Weighing mutations in a minibinder for orotate phosphoribosyltransferase

The target is a bacterial orotate phosphoribosyltransferase.

Target sequence: MYGHFVLSSGMHSDAYFQCAKVLQYPKYLSLFADILSSHFADLSIDKVISPAIGGIVLGTEVGRQLNKRTIFSERVDGEMQLRRGFEIKPGEKILIIEDVLSTGGSIKEVSELIYQHKGNIVGIGIIVDRSIVPVHLHDNFFAITKQTAKIFDKNNIPDHIKDIPAIKPGSNIIASNTV

Starting binder: MRWVILEYSEKTLYKIADALIEYNKAGGKGTKTKEKLARAVIKAVREDYPEIPAEDLLVVIKNGGVTVYRRQ

A model of the two together, with the target as the first chain:
């Protein structure tokens, strides 16, 4: 997918990568979840958590393969929260599952939420690491694959995307009109 | 002299995922199986990026994950 995107970091990019399309296929969902669950299989895990919405489908399949309860966090007025009666009890061992890592902001917010409930993060698993700047999120961090988006600041936007309206990822995408 | 992570499209991810399915069916370990995965990944990348010679691609297989590097 190609266009002009404003990332949560405030940086601009000519690419937006989303896993939702690939995860609609059971064989790929099952594959990625199998790789993640197998990687963490030797850990003691009580619960899987994913940030909504992008992480829910993957997190649910990972939890199914591990035979562990799965929950999700969601933003309410910009703040990551547990809703729907979901709980994290003190001492629970939590595996975080996300589909795509960009800045790590959502994972940091979920991590803070887990710590506030006195849970213990035992690992973080993702499909695609798209981070530009190395960020340490946890000692037991695993990404199935890595790739880097081209990132531009507002003062160095390349000409080929300059006239394209900037959009937030997850909106109706105008990028199909620029390819 | 330098290897950088290849920026590949979502289209290429589907092909890499197909290669990973076959790798897992074959047991997901061992030198021969990893070589088959690496060759399949290079083929998948070159189908979408034919301008990159095979010798300028490096496939790293680690803990069931795959990262593709390009020579700069």
């Amino acid at each position: 997918m190609y266009g002009h995107f404003v990332l949560s970091s405030g940086m601009h990019s000519d690419a937006y990568f989303q896993c939702a399309k690939v995860l609609q296929y059971p064989k790929y969902l099952s594959l990625f979840a199998d790789i993640l669950s197998s990687h963490f299989a030797d850990l003691s895990i009580d619960k899987v958590i994913s940030p909504a919405i992008g992480g829910i489908v993957l997190g649910t399949e990972v939890g199914r393969q591990l035979n562990k309860r799965t929950i999700f966090s969601e933003r309410v007025d910009g703040e990551m929260q547990l809703r729907r009666g979901f709980e994290i009890k003190p001492g629970e061992k939590i595996l975080i599952i996300e589909d795509v890592l960009s800045t790590g902001g959502s994972i940091k917010e979920v991590s803070e939420l887990i710590y506030q409930h006195k849970g213990n993060i035992v690992g973080i698993g993702i499909i695609v690491d798209r981070s530009i700047v190395p960020v340490h999120l946890h000692d037991n961090f695993f990404a199935i694959t890595k790739q880097t988006a081209k990132i531009f600041d507002k003062n160095n936007i390349p000409d080929h995307i300059k006239d394209i309206p900037a959009i937030k990822p997850g909106s109706n995408i105008i990028a199909s009109n620029t390819v | 002299m330098r290897w950088v992570i290849l920026e590949y499209s979502e289209k290429t991810l589907y092909k890499i995922a197909d290669a990973l399915i076959e790798y897992n069916k074959a047991g997901g370990k061992g030198t021969k199986t990893k070589e088959k995965l690496a060759r399949a990944v290079i083929k998948a990348v070159r189908e979408d990026y034919p301008e990159i010679p095979a010798e300028d691609l490096l496939v790293v297989i680690k803990n069931g994950g795959v990262t593709v590097y390009r020579r700069q």

Every structure and binding effect described here is a computational prediction, not a measurement.

1. In which direction does N63Y push binding? Result: Downward, by prediction. The binder's loop residue Asn63 rests against the target's His39 and Phe142. With tyrosine there, the candidate cannot be placed reliably, perhaps because the ring is too bulky. The starting binder remains the parent sequence, the best design so far.

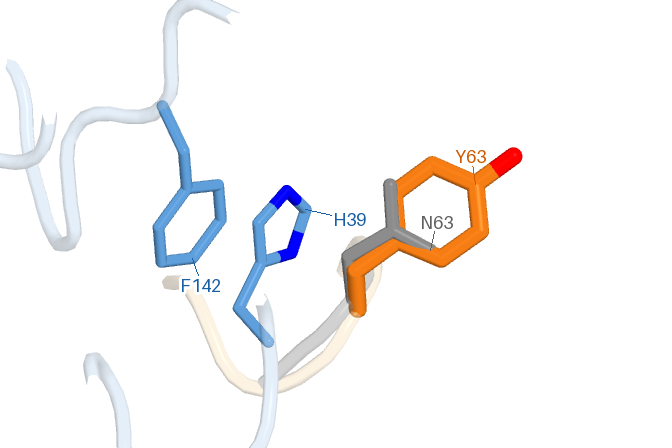
N63Y laid onto the parent's pose, with the old side chain gray, the new one orange, and target residues His39 and Phe142 blue. In every panel, a dashed line is a polar contact in that particular model; only those that persist from model to model count as bonds in the text.

2. Should the L20I+V66L candidate bind worse than the parent sequence? Result: Yes, it is predicted to bind worse. Leu20, in the binder's first helix, touches target Leu31, while Val66, in its third strand, makes backbone hydrogen bonds with target Ile144 and Thr145. Both mutations preserve hydrophobicity but alter shape. No dependable pose emerges, and neither can be blamed alone.

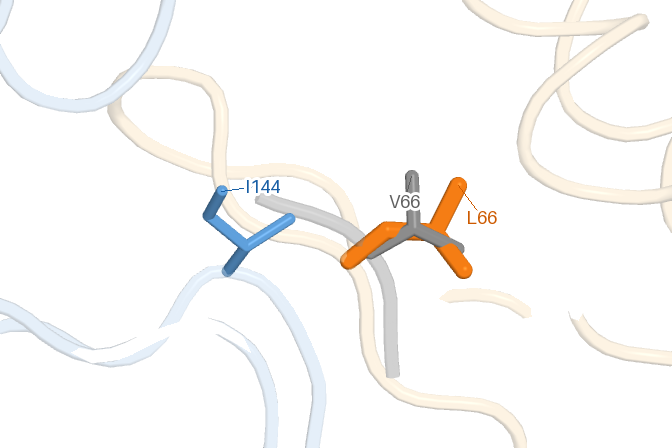
V66L laid onto the parent's pose, beside target Ile144.

3. Does I5E+Y8I make this binder stickier? Result: No, it is modelled as far less sticky. In the parent, first-strand Ile5 lies against target Lys146 and Gln147, and loop residue Tyr8 touches target Gln147 and hydrogen-bonds to Thr145. Adding a charge at a packing position or removing the tyrosine could each be costly, but the candidate has no trustworthy pose to check.

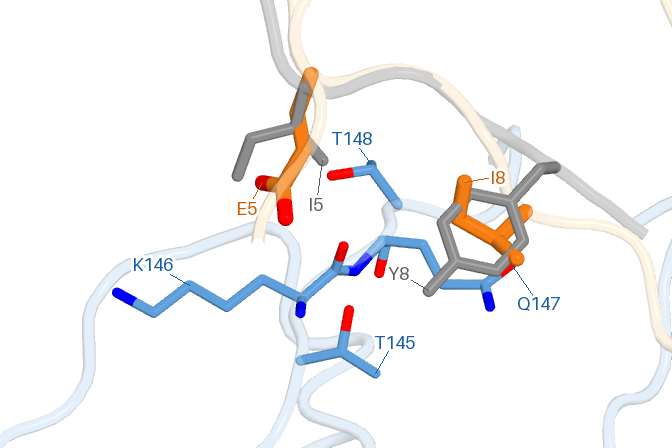
I5E+Y8I laid onto the parent's pose, along target residues Thr145 to Thr148.

4. Would you expect D18G to help the binder engage the target? Result: No, it is expected to hinder engagement. Asp18, in the binder's first helix, forms a salt bridge with target Lys27 and both touches and hydrogen-bonds to target Tyr28. Glycine has no side chain for these jobs and tends to loosen helices, which may explain why the candidate's placement becomes uncertain.

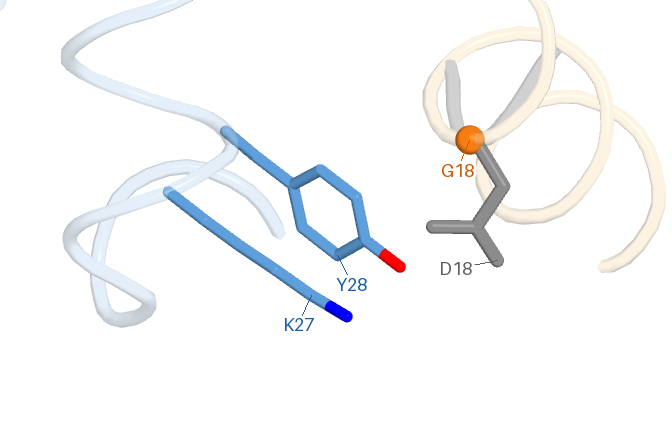
D18G laid onto the parent's pose, near target Lys27 and Tyr28.

5. Does N24R tend to improve or spoil binding? Result: It improves predicted binding. Asn24, in the binder's first helix, only grazes target Leu31, Asp34 and Ile35. Arginine lies against Asp34 and Ile35, forms a salt bridge with Asp34 and hydrogen-bonds to target Ser38. Its reach and positive charge seem to suit this target helix. N24R joins the parent sequence.

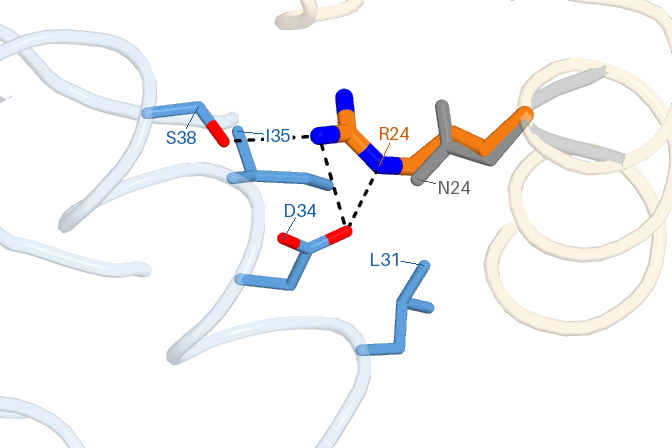
N24R with the old binder laid onto the new pose, beside target Leu31, Asp34, Ile35 and Ser38.

6. In which direction does R2E push binding? Result: Nowhere; computed binding stays about level. The binder's loop residue Arg2 touches target Asp153, whereas glutamate touches target Ile151. Since reversing the charge matters so little, this position probably contributes little. The parent keeps Arg2.

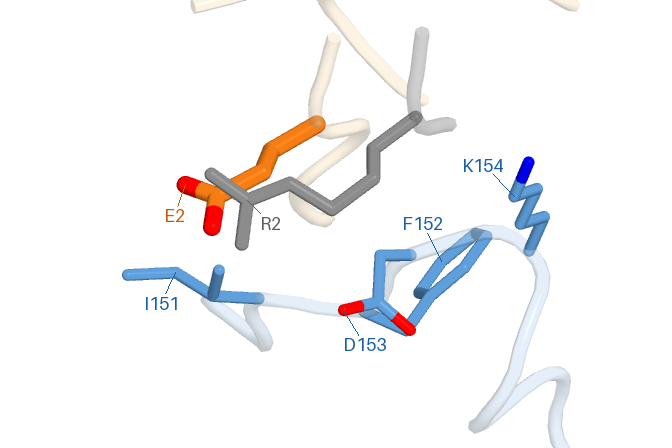
R2E near target Ile151, Phe152, Asp153 and Lys154.

7. Should the R71Y candidate bind worse than the parent sequence? Result: No, the prediction is about the same. Neither side chain at this third-strand position keeps a lasting contact with the target. Binder Trp3 gains a contact with target Phe152, without evident benefit, and the mutation is set aside.

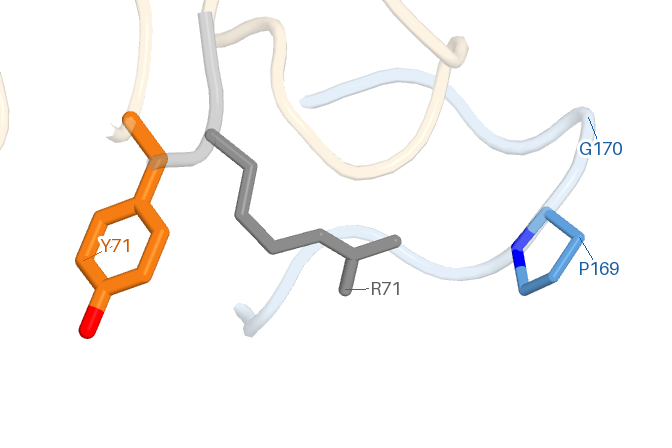
R71Y with target Pro169 and Gly170.

8. Does A54G make this binder stickier? Result: No, it is modelled as about equally sticky. Neither alanine nor glycine in this binder loop touches the target consistently, so removing the methyl group apparently costs the interface nothing. The parent is unchanged.

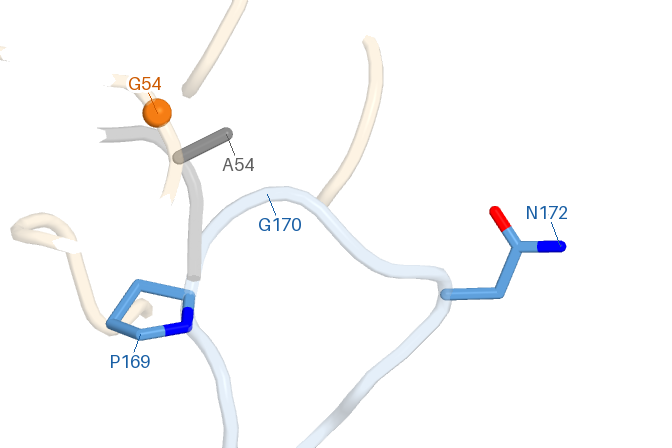
A54G with target Pro169, Gly170 and Asn172.

9. Would you expect L13Y to help engagement? Result: No, it is predicted to hinder it. Leu13, in the binder's first helix, sits against target Phe17; tyrosine meets target Val22 and Phe32 instead. The binder shifts, its Glu10 gaining a salt bridge with target Lys21 and its Tyr8 losing the hydrogen bond to target Thr145. The polar hydroxyl may fit poorly in this hydrophobic patch. The parent keeps Leu13.

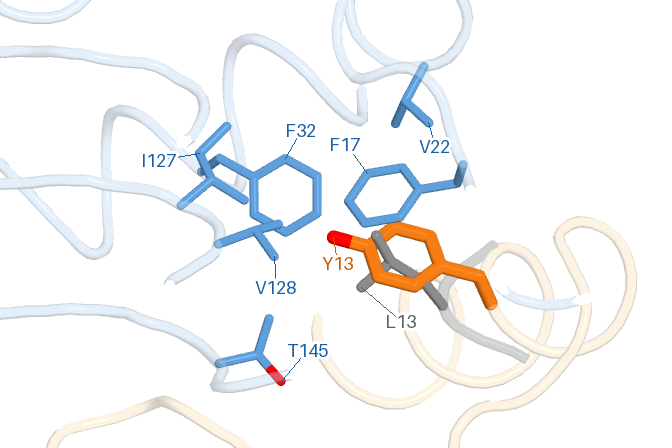
L13Y among target residues including Phe17, Val22, Phe32 and Thr145.

10. Does D18E tend to improve or spoil binding? Result: The prediction suggests neither. Glutamate preserves the binder's salt bridge with target Lys27 and its hydrogen bond and packing with Tyr28, while binder Leu13 gains contact with target Phe32. Taken with D18G, this suggests that the acidic group matters more than its exact reach. Asp18 stays.

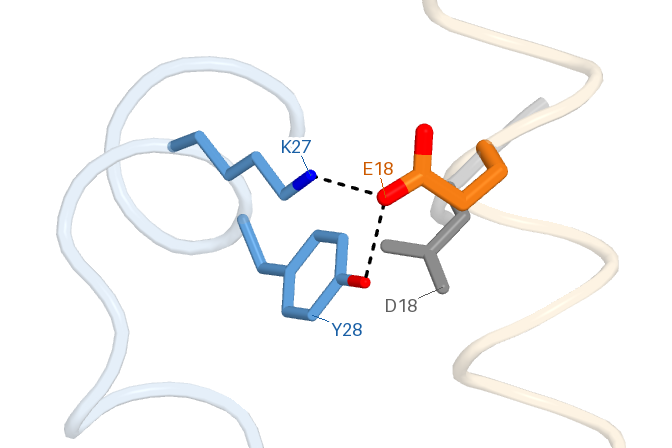
D18E beside target Lys27 and Tyr28.

11. In which direction does G65D+R71K push binding? Result: Sharply downward, by prediction, leaving no reliable pose. Both positions lie in the binder's third strand, where Gly65 just brushes target Phe142 and Ile144 and Arg71 has no stable contact. Because position 71 tolerates tyrosine, suspicion falls on the charge and bulk of Asp65 beside hydrophobic residues, although G65D is not tested alone.

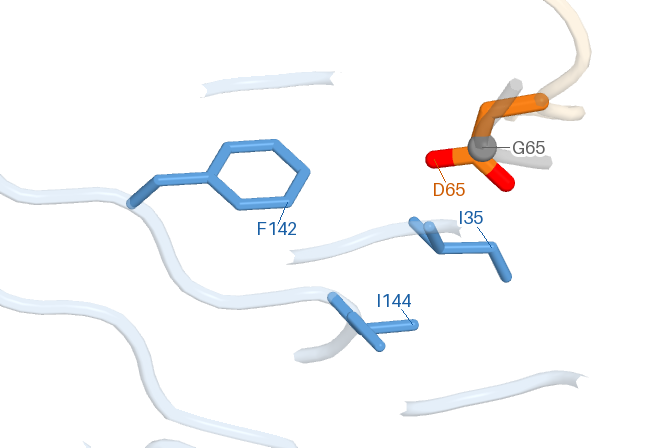
G65D near target Ile35, Phe142 and Ile144.

12. Should the I5W+E55F candidate bind worse than the parent sequence? Result: Yes, it is predicted to bind far worse. Binder Ile5 contacts target Lys146 and Gln147, while the binder's loop residue Glu55 only skims target Gly170. Tryptophan may be too large to replace isoleucine, but the candidate's placement is uncertain and the two effects cannot be separated. Both mutations are dropped.

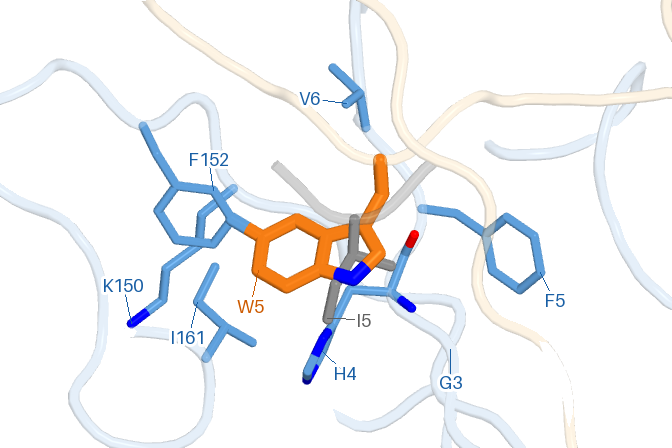
I5W with target residues including His4, Phe5, Lys150 and Phe152.

13. Does E7N make this binder stickier? Result: Yes, it is modelled as stickier. In the parent, loop residue Glu7 forms a salt bridge with target Arg130. With asparagine, the binder repositions, and Asn7 touches target Gln147 and Thr148 and hydrogen-bonds to the latter's backbone. A short, neutral amide fitting against this loop appears to be worth more than the salt bridge. E7N is carried forward.

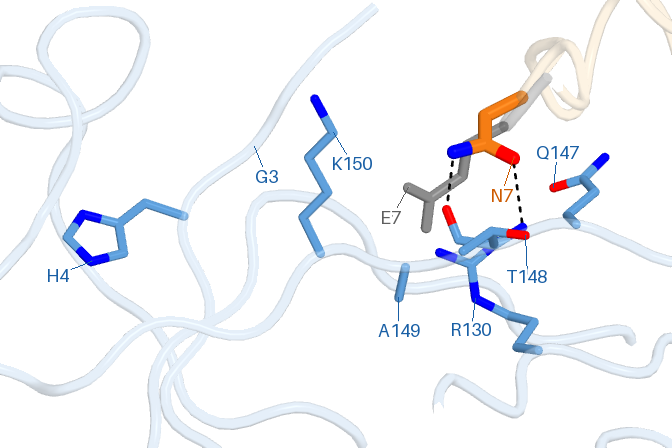
E7N with target residues including Arg130, Gln147 and Thr148.

14. Would you expect R24H to help engagement? Result: No, it is expected to hinder it. Histidine in the binder's helix still touches target Ile35, but loses arginine's packing and salt bridge with Asp34 and its hydrogen bond to Ser38. Like the original asparagine, it probably lacks the necessary length and charge. Arg24 stays.

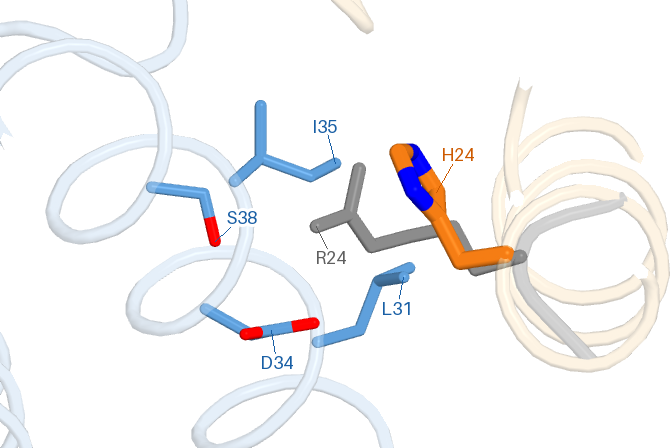
R24H beside target Leu31, Asp34, Ile35 and Ser38.

15. Does N63D tend to improve or spoil binding? Result: It improves computed binding. Aspartate keeps this binder loop against target His39 and Phe142 and adds a hydrogen bond to His39. Unlike tyrosine, it is close to asparagine in size, so it plausibly supplies a stronger hydrogen-bond acceptor without crowding. N63D enters the parent sequence.

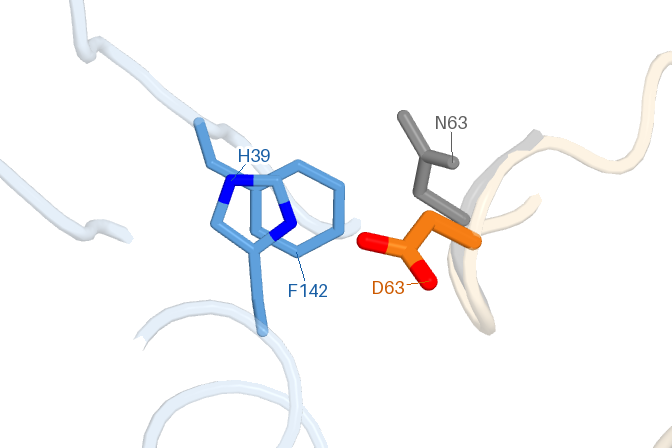
N63D beside target His39 and Phe142.

16. In which direction does L13F+L20M push binding? Result: Upward, by prediction. In the binder's first helix, Phe13 retains leucine's contact with target Phe17 and adds Val22 and Phe32, while Met20 touches target Leu31 as leucine does. Elsewhere, binder Ile5 and Thr67 gain packing with target Thr148 and Lys146, respectively. Binder Asn7 loses its packing with Thr148, and binder Tyr8 loses its hydrogen bonds to target Thr145 and Gln147. A ring without tyrosine's hydroxyl may fill the hydrophobic patch well, but neither mutation is tested alone. Both are kept.

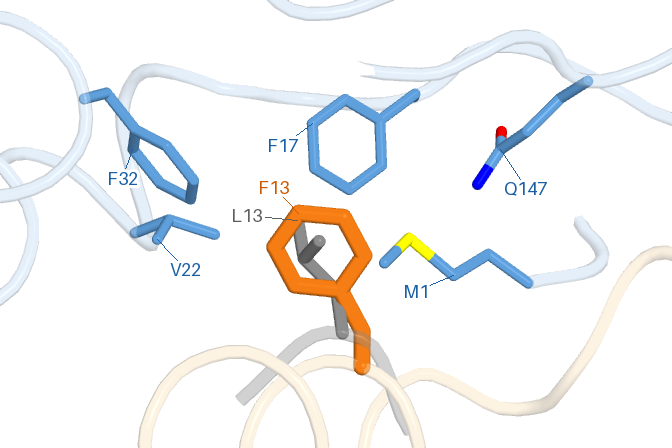
L13F among target Met1, Phe17, Val22, Phe32 and Gln147.

The best design overall carries E7N+L13F+L20M+N24R+N63D. It is predicted to bind far better than the starting binder, and its interface is modelled with confidence.

Final binder: MRWVILNYSEKTFYKIADAMIEYRKAGGKGTKTKEKLARAVIKAVREDYPEIPAEDLLVVIKDGGVTVYRRQ

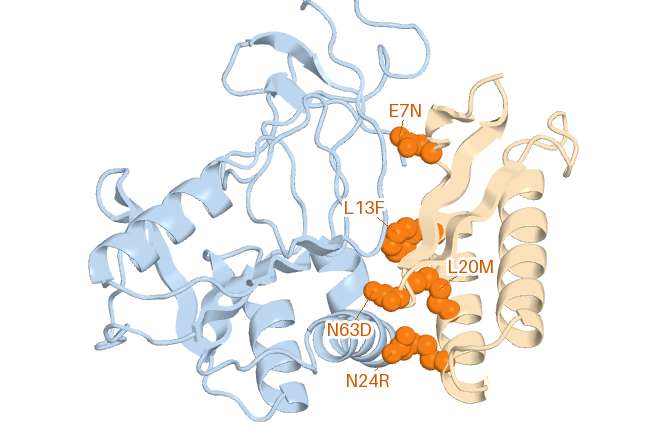
The whole final complex, with the target pale blue, the binder pale orange, and side chains that differ from the start as orange spheres.

The predictions favor a binder helix that presents hydrophobic side chains to the target's Phe17, Val22, Tyr28, Leu31 and Phe32. Binder Phe13, Tyr14, Ala17, Met20 and Ile21 supply that face, with Phe13 and Met20 supported only as a pair. Around it, complementary charges are favored: aspartate or glutamate at binder position 18 for target Lys27 and Tyr28, and arginine at 24 for target Asp34 and Ser38. Binder Glu10 also pairs with target Lys21.

Along the target's stretch from Phe142 to Thr148, the predictions favor modest side chains and backbone hydrogen bonds. On the binder, Ile5 provides packing, Asn7 bonds to the target backbone, Val66 and Thr67 hold the third strand alongside it, and Asp63 touches target Phe142 while bonding to His39.

They disfavor tyrosine at binder positions 13 and 63, glycine at 18, and shorter, largely neutral residues at 24. Replacing Ile5 or Gly65 also looks risky, though that evidence comes only from paired mutations, as does the evidence against L20I+V66L. The single changes tried at binder positions 2, 54 and 71 leave predicted binding about the same.